# A helical minibinder against a bacterial MarR-family regulator

The starting design is a 94-residue minibinder that lays its first two helices against a bacterial MarR-family transcriptional regulator.

Target sequence: MSIMKTKTSHSSRGPLLDKQLCFALHSTSLAMSKVYRKLLGPLGLTYSQYLVMMVLWEQDGLILSDIGRRLFLDSATLTPLLKRMEGAGLLLRQRDPSDERQVIVSLTPRGRALQEQAQSVPQGIARAAACSSEEVELLKAHLERLREALAVAEAN

Starting binder sequence: SDLKEMMEFFYFASLFLELKVELEILVNKYKKDKSKQNVKNIKMLTDSFEDFLERFKKVSKKYPDSKDFKELLKNIEEFFKYMKKVYKKYKKEQ

Modelled complex:
Amino acid sequence: MSIMKTKTSHSSRGPLLDKQLCFALHSTSLAMSKVYRKLLGPLGLTYSQYLVMMVLWEQDGLILSDIGRRLFLDSATLTPLLKRMEGAGLLLRQRDPSDERQVIVSLTPRGRALQEQAQSVPQGIARAAACSSEEVELLKAHLERLREALAVAEAN
Amino acid sequence: SDLKEMMEFFYFASLFLELKVELEILVNKYKKDKSKQNVKNIKMLTDSFEDFLERFKKVSKKYPDSKDFKELLKNIEEFFKYMKKVYKKYKKEQ
């Protein structure tokens, strides 16, 4: 990974704070992805598929755009992902009869049944992070505030 | 603009990793069950990956001097060639 390189790669000055934060977020995300890959392998799910499944396990029959909003995924990524999940037998996509631009996403019985097998995943993540529940909640709150701040900055 | 460049790089690098993991899952499923549907799922992933590559090519043109984008593009193109070989192999077994 080379994201933290500066445009002046031989400068004696240290890295910019923003680039250090981005590297910390990116490298942490990669580490988490490796842990999830191990935990989700037995379920036959990628991380993004697992996120979609969690949304639908919580509330089935959602409009595709609402799933995208919840997961911070654009439609160019989400639509093919859902189509492939349908091919794998996890969910169905159905055009909304009241608004043909909308796609309703619902679980198959196989997709619903995976919820029980997935119950061990949060425990596995907690063990790998080696953090107390208080530390996790604090970290989560800080990251959510950062995400909101970055969304405001992007709009400018 | 360096933040926007980094966030776009993260997005595509993460999606690339995601698609690589999905191929691993689908290959393992095919090895356990050599059904036409499992080959079809690999084809769907390959088609999705081609669209992903085309999207990334457009984005990488925004950053023509970036070694990171050039290296990622090379890695994505090499993996696409590998995916097509995997699909051809399994389609032939049908």
């Amino acid at each position: 990974m080379s994201i933290m390189k500066t445009k002046t790669s031989h400068s004696s000055r240290g890295p910019l704070l923003d680039k250090q934060l981005c590297f910390a977020l990116h490298s942490t995300s990669l580490a988490m992805s490796k842990v999830y890959r191990k935990l989700l392998g037995p379920l036959g799910l990628t991380y993004s598929q697992y996120l979609v499944m969690m949304v639908l396990w919580e509330q089935d029959g959602l409009i595709l755009s609402d799933i995208g909003r919840r997961l911070f995924l654009d439609s160019a990524t989400l639509t093919p992902l859902l189509k492939r999940m349908e091919g794998a037998g996890l969910l169905l996509r159905q055009r909304d009869p009241s608004d043909e631009r909308q796609v309703i996403v619902s679980l198959t019985p196989r997709g619903r049944a995976l919820q029980e097998q997935a119950q061990s995943v949060p425990q596995g993540i907690a063990r790998a992070a080696a953090c107390s529940s208080e530390e996790v909640e604090l970290l989560k709150a800080h990251l959510e505030r950062l995400r909101e701040a970055l969304a405001v900055a992007e709009a400018n | 603009s360096d933040l926007k460049e980094m966030m776009e790089f993260f997005y595509f690098a993460s999606l690339f990793l995601e698609l690589k993991v999905e191929l691993e899952i689908l290959v393992n499923k095919y090895k356990k069950d050599k059904s036409k549907q499992n080959v079809k799922n690999i084809k769907m992933l390959t088609d999705s990956f081609e669209d992903f590559l085309e999207r990334f090519k457009k984005v990488s043109k925004k950053y023509p001097d970036s070694k990171d984008f050039k290296e990622l593009l090379k890695n994505i193109e090499e993996f696409f060639k590998y995916m097509k070989k995997v699909y051809k192999k399994y389609k032939k077994e049908q």

Helix 1 spans most of the site. At one end, binder M6 and F10 rest against target C22 and its neighbors. In the middle, binder E18 hydrogen-bonds to target T46 and S48, and farther along, binder I25 covers the target's G44–T46 loop. Binder E22 and E24 form salt bridges with target R84 and R37, respectively. Helix 2 gathers around target R84, and its R55 reaches target D74, A76 and T77.

All structures and all shifts in binding described here are computed, and none has been checked by experiment.

## Step 1: E18Y and E24R

With E18Y and E24R, predicted affinity falls sharply, and the starting design is retained. The variant cannot be placed reliably on the target. Tyrosine may be too bulky for the glutamate's position beside target T46 and S48, while arginine would confront target R37 with a like charge. Either mutation could be responsible.

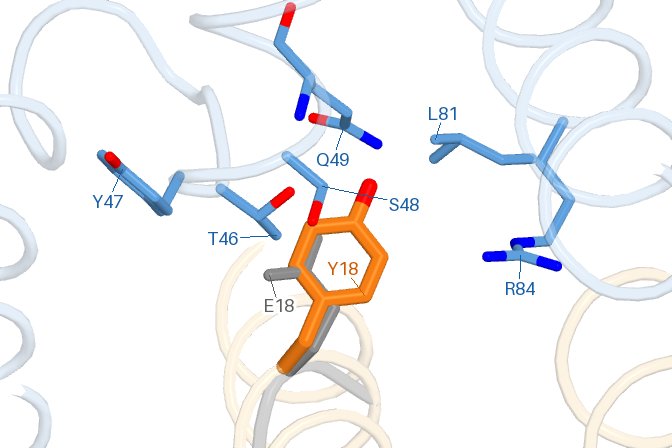
E18Y, overlaid on the earlier design's pose, near target T46, Y47 and S48, with the old side chain gray, the new one orange and target residues blue. Only one of the repeated predictions is pictured each time, with dashes for its possible hydrogen bonds; only those that persist from model to model count as bonds in the text.

## Step 2: A13H

A13H, in helix 1, brings a predicted gain and becomes the best design so far. Alanine makes no lasting contact, whereas histidine hydrogen-bonds to target H26 and lies against both H26 and L30. The ring probably helps by bridging a gap that a methyl group cannot, offering a polar edge and a flat packing surface.

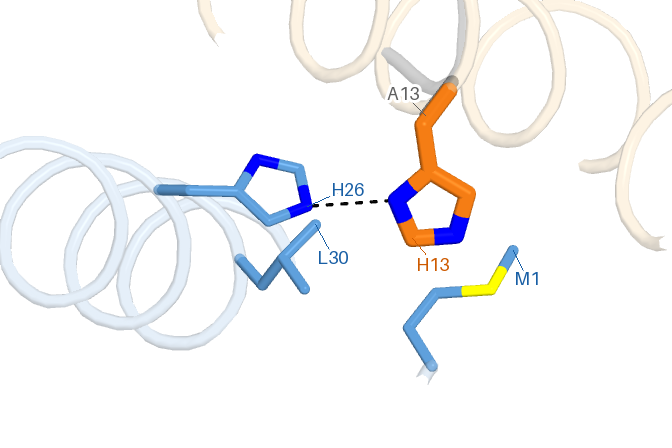
Binder A13H with target H26 and L30.

## Step 3: Y11S and S48Q

Adding Y11S and S48Q leaves predicted affinity about level, and neither is kept. Serine gives up the tyrosine's hydrogen bonds to target D74 and T77. Binder L15 also leaves target T77, and binder R55 parts from target D74 and A76. Glutamine keeps the hydrogen bond to target R84 and adds packing against P80. The changes may offset each other, or the lost contacts may matter little.

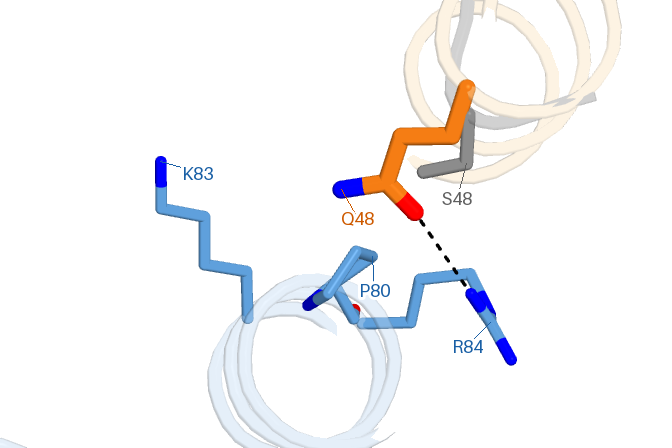
Binder S48Q with target P80, K83 and R84.

## Step 4: L72F

L72F makes no appreciable difference to predicted affinity and is set aside. Neither side chain at this helix 3 position engages the target consistently, so the larger hydrophobic surface apparently has nothing to work on.

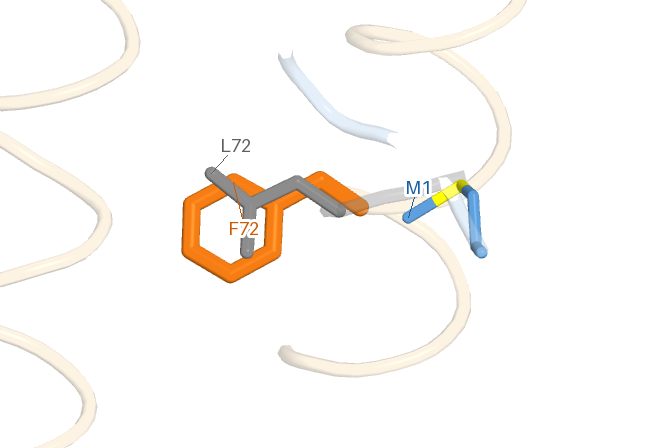
Binder L72F with target M1.

## Step 5: D68Y

Predicted affinity holds steady with D68Y, which is not carried forward. The helix 3 aspartate hydrogen-bonds to the backbone of target S2, while tyrosine leans on target M4 instead. This looks like an even trade at the target's N-terminus.

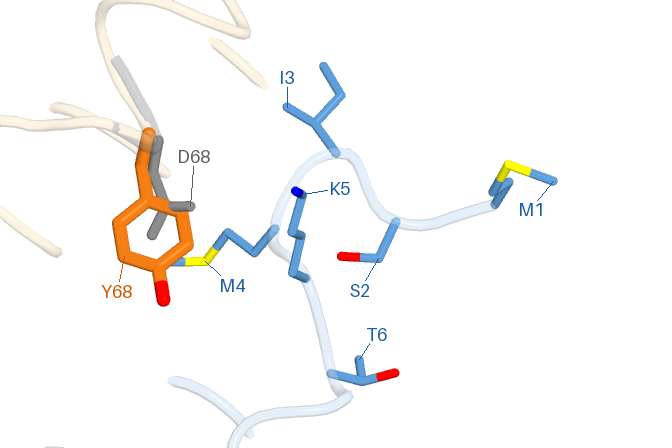
Binder D68Y with target residues M1 through T6.

## Step 6: H13N and M44H

Together, H13N and M44H cause a large predicted loss, so the A13H design stands. Asparagine only grazes target H26, without the histidine's hydrogen bond or its reach to target L30. On helix 2, methionine lies along target K83, R84 and G87, but its replacement merely brushes the last two, and binder N41 loses its bond to the target backbone. A rigid, polar ring may follow this surface less well than a flexible chain. Since both patches loosen, the loss cannot be assigned to one mutation.

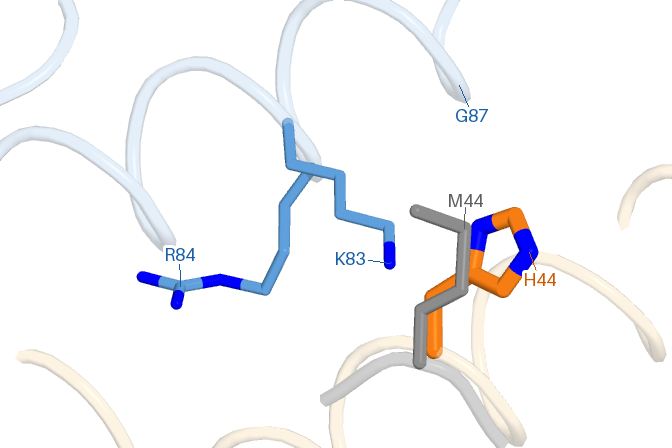
Binder M44H with target K83, R84 and G87.

## Step 7: N41Q and S48D

The helix 2 pair N41Q and S48D yields neither a predicted gain nor a loss and is dropped. Glutamine extends the backbone hydrogen bonding from target G87 to A88. Aspartate replaces the serine's hydrogen bond to target R84 with a salt bridge and touches target P80. The cost of stripping water from these polar groups may cancel what they add.

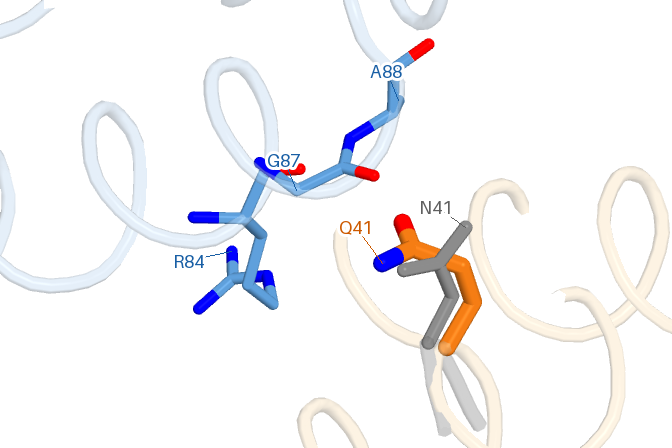
Binder N41Q with target R84, G87 and A88.

## Step 8: M6S and Y11R

After M6S and Y11R, predicted affinity is much the same, and the pair is not adopted. Serine keeps the methionine's contact with target C22 but not with K19. Arginine trades the tyrosine's hydrogen bonds for a salt bridge to target D74, while binder R55 loses its own. The target aspartate thus seems simply to change partners.

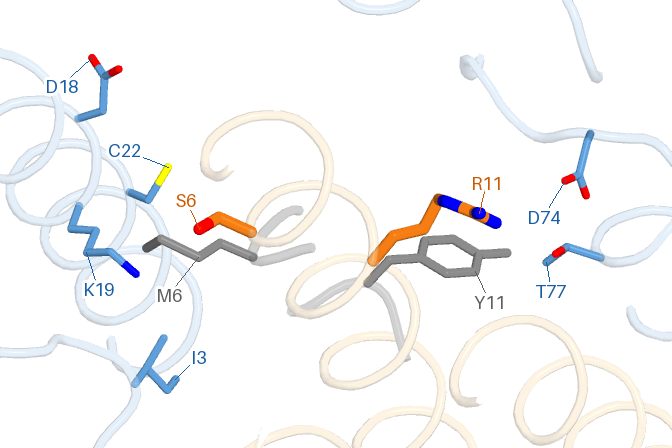
Binder M6S and Y11R with target K19, C22, D74 and T77.

## Step 9: D2V

D2V leaves predicted affinity essentially unchanged and is not kept. Aspartate only skims target K7 and K19, and valine only skims K19, suggesting that the charge contributes little at this edge. Binder Y11 also loses its hydrogen bond to target D74 without evident cost.

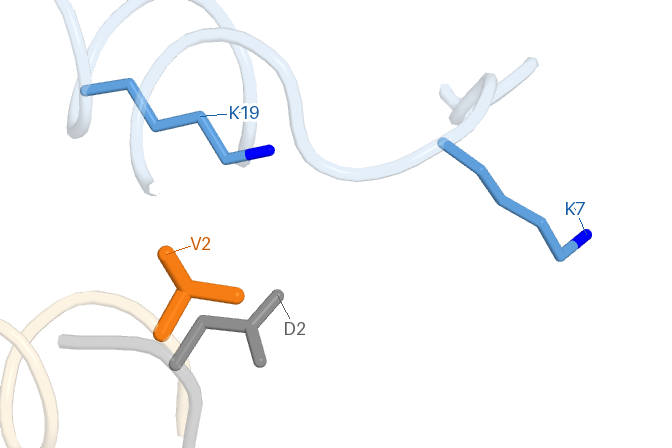
Binder D2V with target K7 and K19.

## Step 10: L45M and R55D

Predicted affinity falls steeply with L45M and R55D, and both are discarded. Before the change, leucine rests on target R84, and arginine pairs with target D74 and hydrogen-bonds to T77. Afterward, no dependable bound arrangement emerges. Repulsion between the new aspartate and target D74 is a plausible cause, although L45M may contribute.

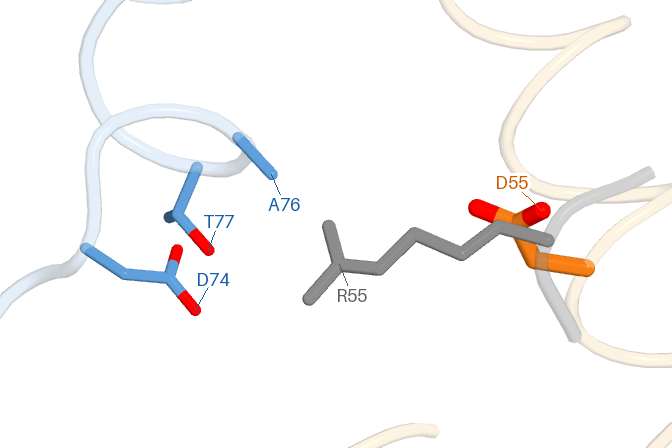
Binder R55D with target D74, A76 and T77.

## Step 11: M6Y and R55Y

M6Y with R55Y produces a predicted loss, leaving the A13H design in place. Binder Y6 still finds partners, touching target C22 and F23 where methionine touches K19 and C22. Binder Y55 retains none of the arginine's contacts, and binder Y11 and L15 lose their links to target D74 and T77, respectively. These changes point toward position 55, though the mutations are not tested separately.

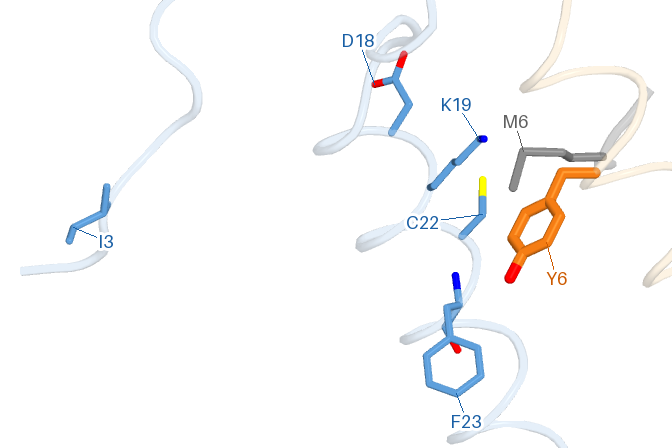
Binder M6Y with target K19, C22 and F23.

## Step 12: L19Y

With L19Y, predicted affinity stays about where it is, and leucine is retained. Tyrosine turns a glancing contact between this helix 1 position and target R84 into packing and a hydrogen bond. Meanwhile, binder E18 stops packing against target T46, which may offset the addition.

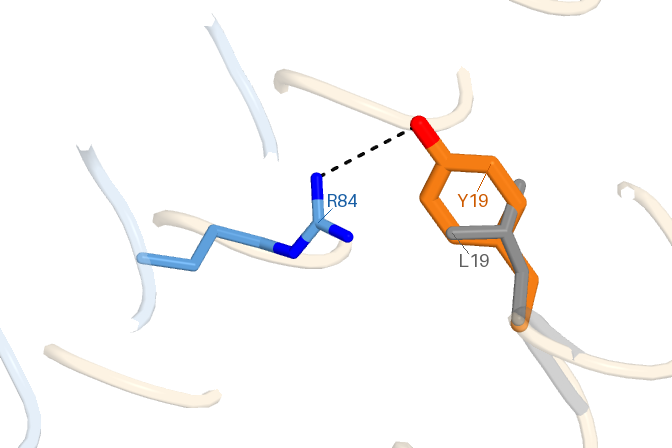
Binder L19Y with target R84.

## Step 13: V21I

V21I is neutral for predicted affinity and goes no further. Both branched side chains sit against target R37, so the extra carbon appears to be tolerated without adding much.

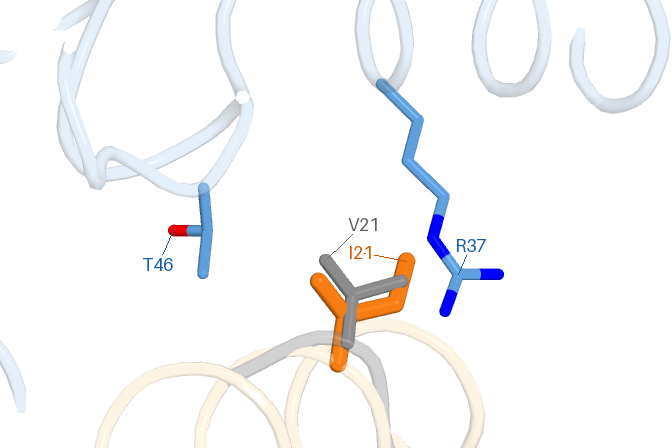
Binder V21I with target R37 and T46.

## Step 14: E18D and E71Q

With E18D and E71Q, predicted affinity rises, and both join A13H in the best design so far. Aspartate preserves the glutamate's hydrogen bonds to target T46 and S48 and adds one to the backbone of Y47. A target helix begins here, and the free backbone NH groups of a first turn suit a carboxylate, which the shorter side chain may position better. Binder position 71, in helix 3, has no stable target contact in either form. E18D is therefore the likelier source of the gain, but no variant isolates it.

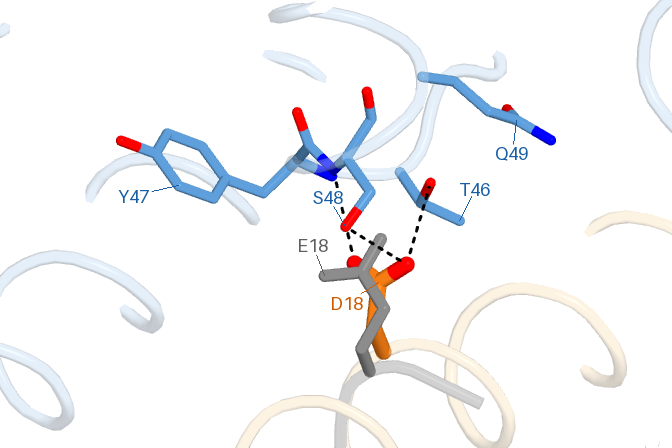
Binder E18D with target T46, Y47, S48 and Q49.

## Step 15: I25P

I25P leads to a large predicted loss and is rejected. Isoleucine covers target G44, L45 and T46, whereas proline makes no persistent contact. The disruption spreads, as binder D18 loses its bonds to target T46 and Y47 and binder L15 leaves target T77. Proline lacks the backbone NH that a helix needs, so it probably distorts helix 1 as well as removing packing.

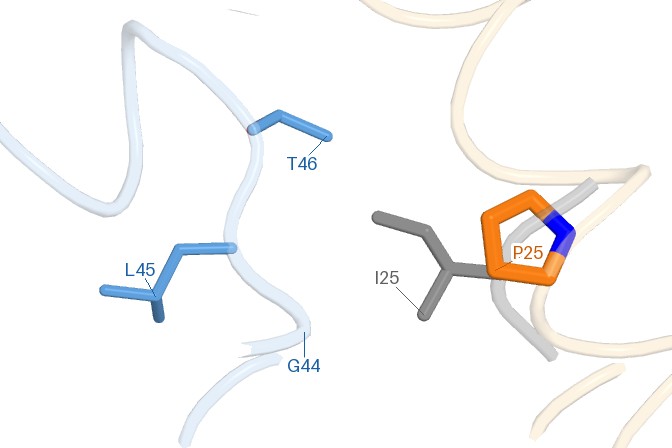
Binder I25P with target G44, L45 and T46.

## Step 16: N41Q

On its own, N41Q has no clear effect on predicted affinity, so asparagine stays. Glutamine keeps the backbone hydrogen bond to target G87 and settles against G87 and A88. Elsewhere, binder E22 gains a bond to target Q49, while binder D18 loses its bond to target Y47. As in step 7, a longer reach brings no net benefit.

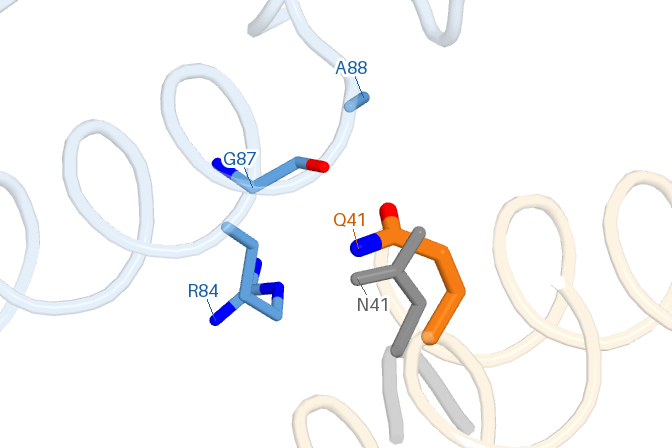
Binder N41Q beside target R84, G87 and A88.

## The resulting design

The best design overall comes from step 14 and carries A13H, E18D and E71Q. Its modelled interface is confident, and its predicted gain over the starting design is large.

Final binder sequence: SDLKEMMEFFYFHSLFLDLKVELEILVNKYKKDKSKQNVKNIKMLTDSFEDFLERFKKVSKKYPDSKDFKQLLKNIEEFFKYMKKVYKKYKKEQ

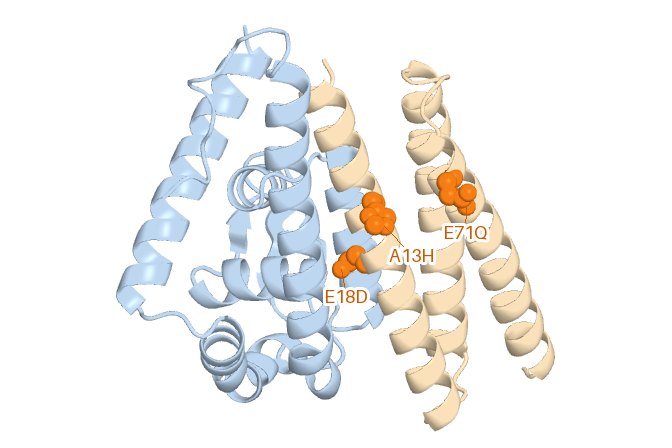
The whole final complex, with the target pale blue, the binder pale orange and the side chains that differ from the start as orange spheres.

## What this target wants from a binder

Along helix 1, the predictions favor histidine at position 13 against target H26, the only gain traced to a single mutation. They also favor a carboxylate at 18, probably best as aspartate, facing target T46–S48, and a helix-compatible hydrophobic residue at 25 over the target's G44–T46 loop. The best design keeps acidic residues at 22 and 24, opposite target R84 and R37.

On helix 2, the favored arrangement has methionine at 44 and leucine at 45 against target R84, with arginine at 55 near target D74 and T77. This evidence comes from paired mutations, and the arginine's salt bridge itself can be lost without a net predicted cost.

Binder positions 2, 6, 11, 19, 21, 41, 48, 68 and 72 each tolerate at least one substitution, but new contacts there yield no predicted gain. The predictions argue most directly against proline at 25. With less certainty about the individual mutations, they also disfavor a bulky ring at 18, shrinking 13 to asparagine, histidine at 44, tyrosine at 55, and like charges facing target R37 or D74.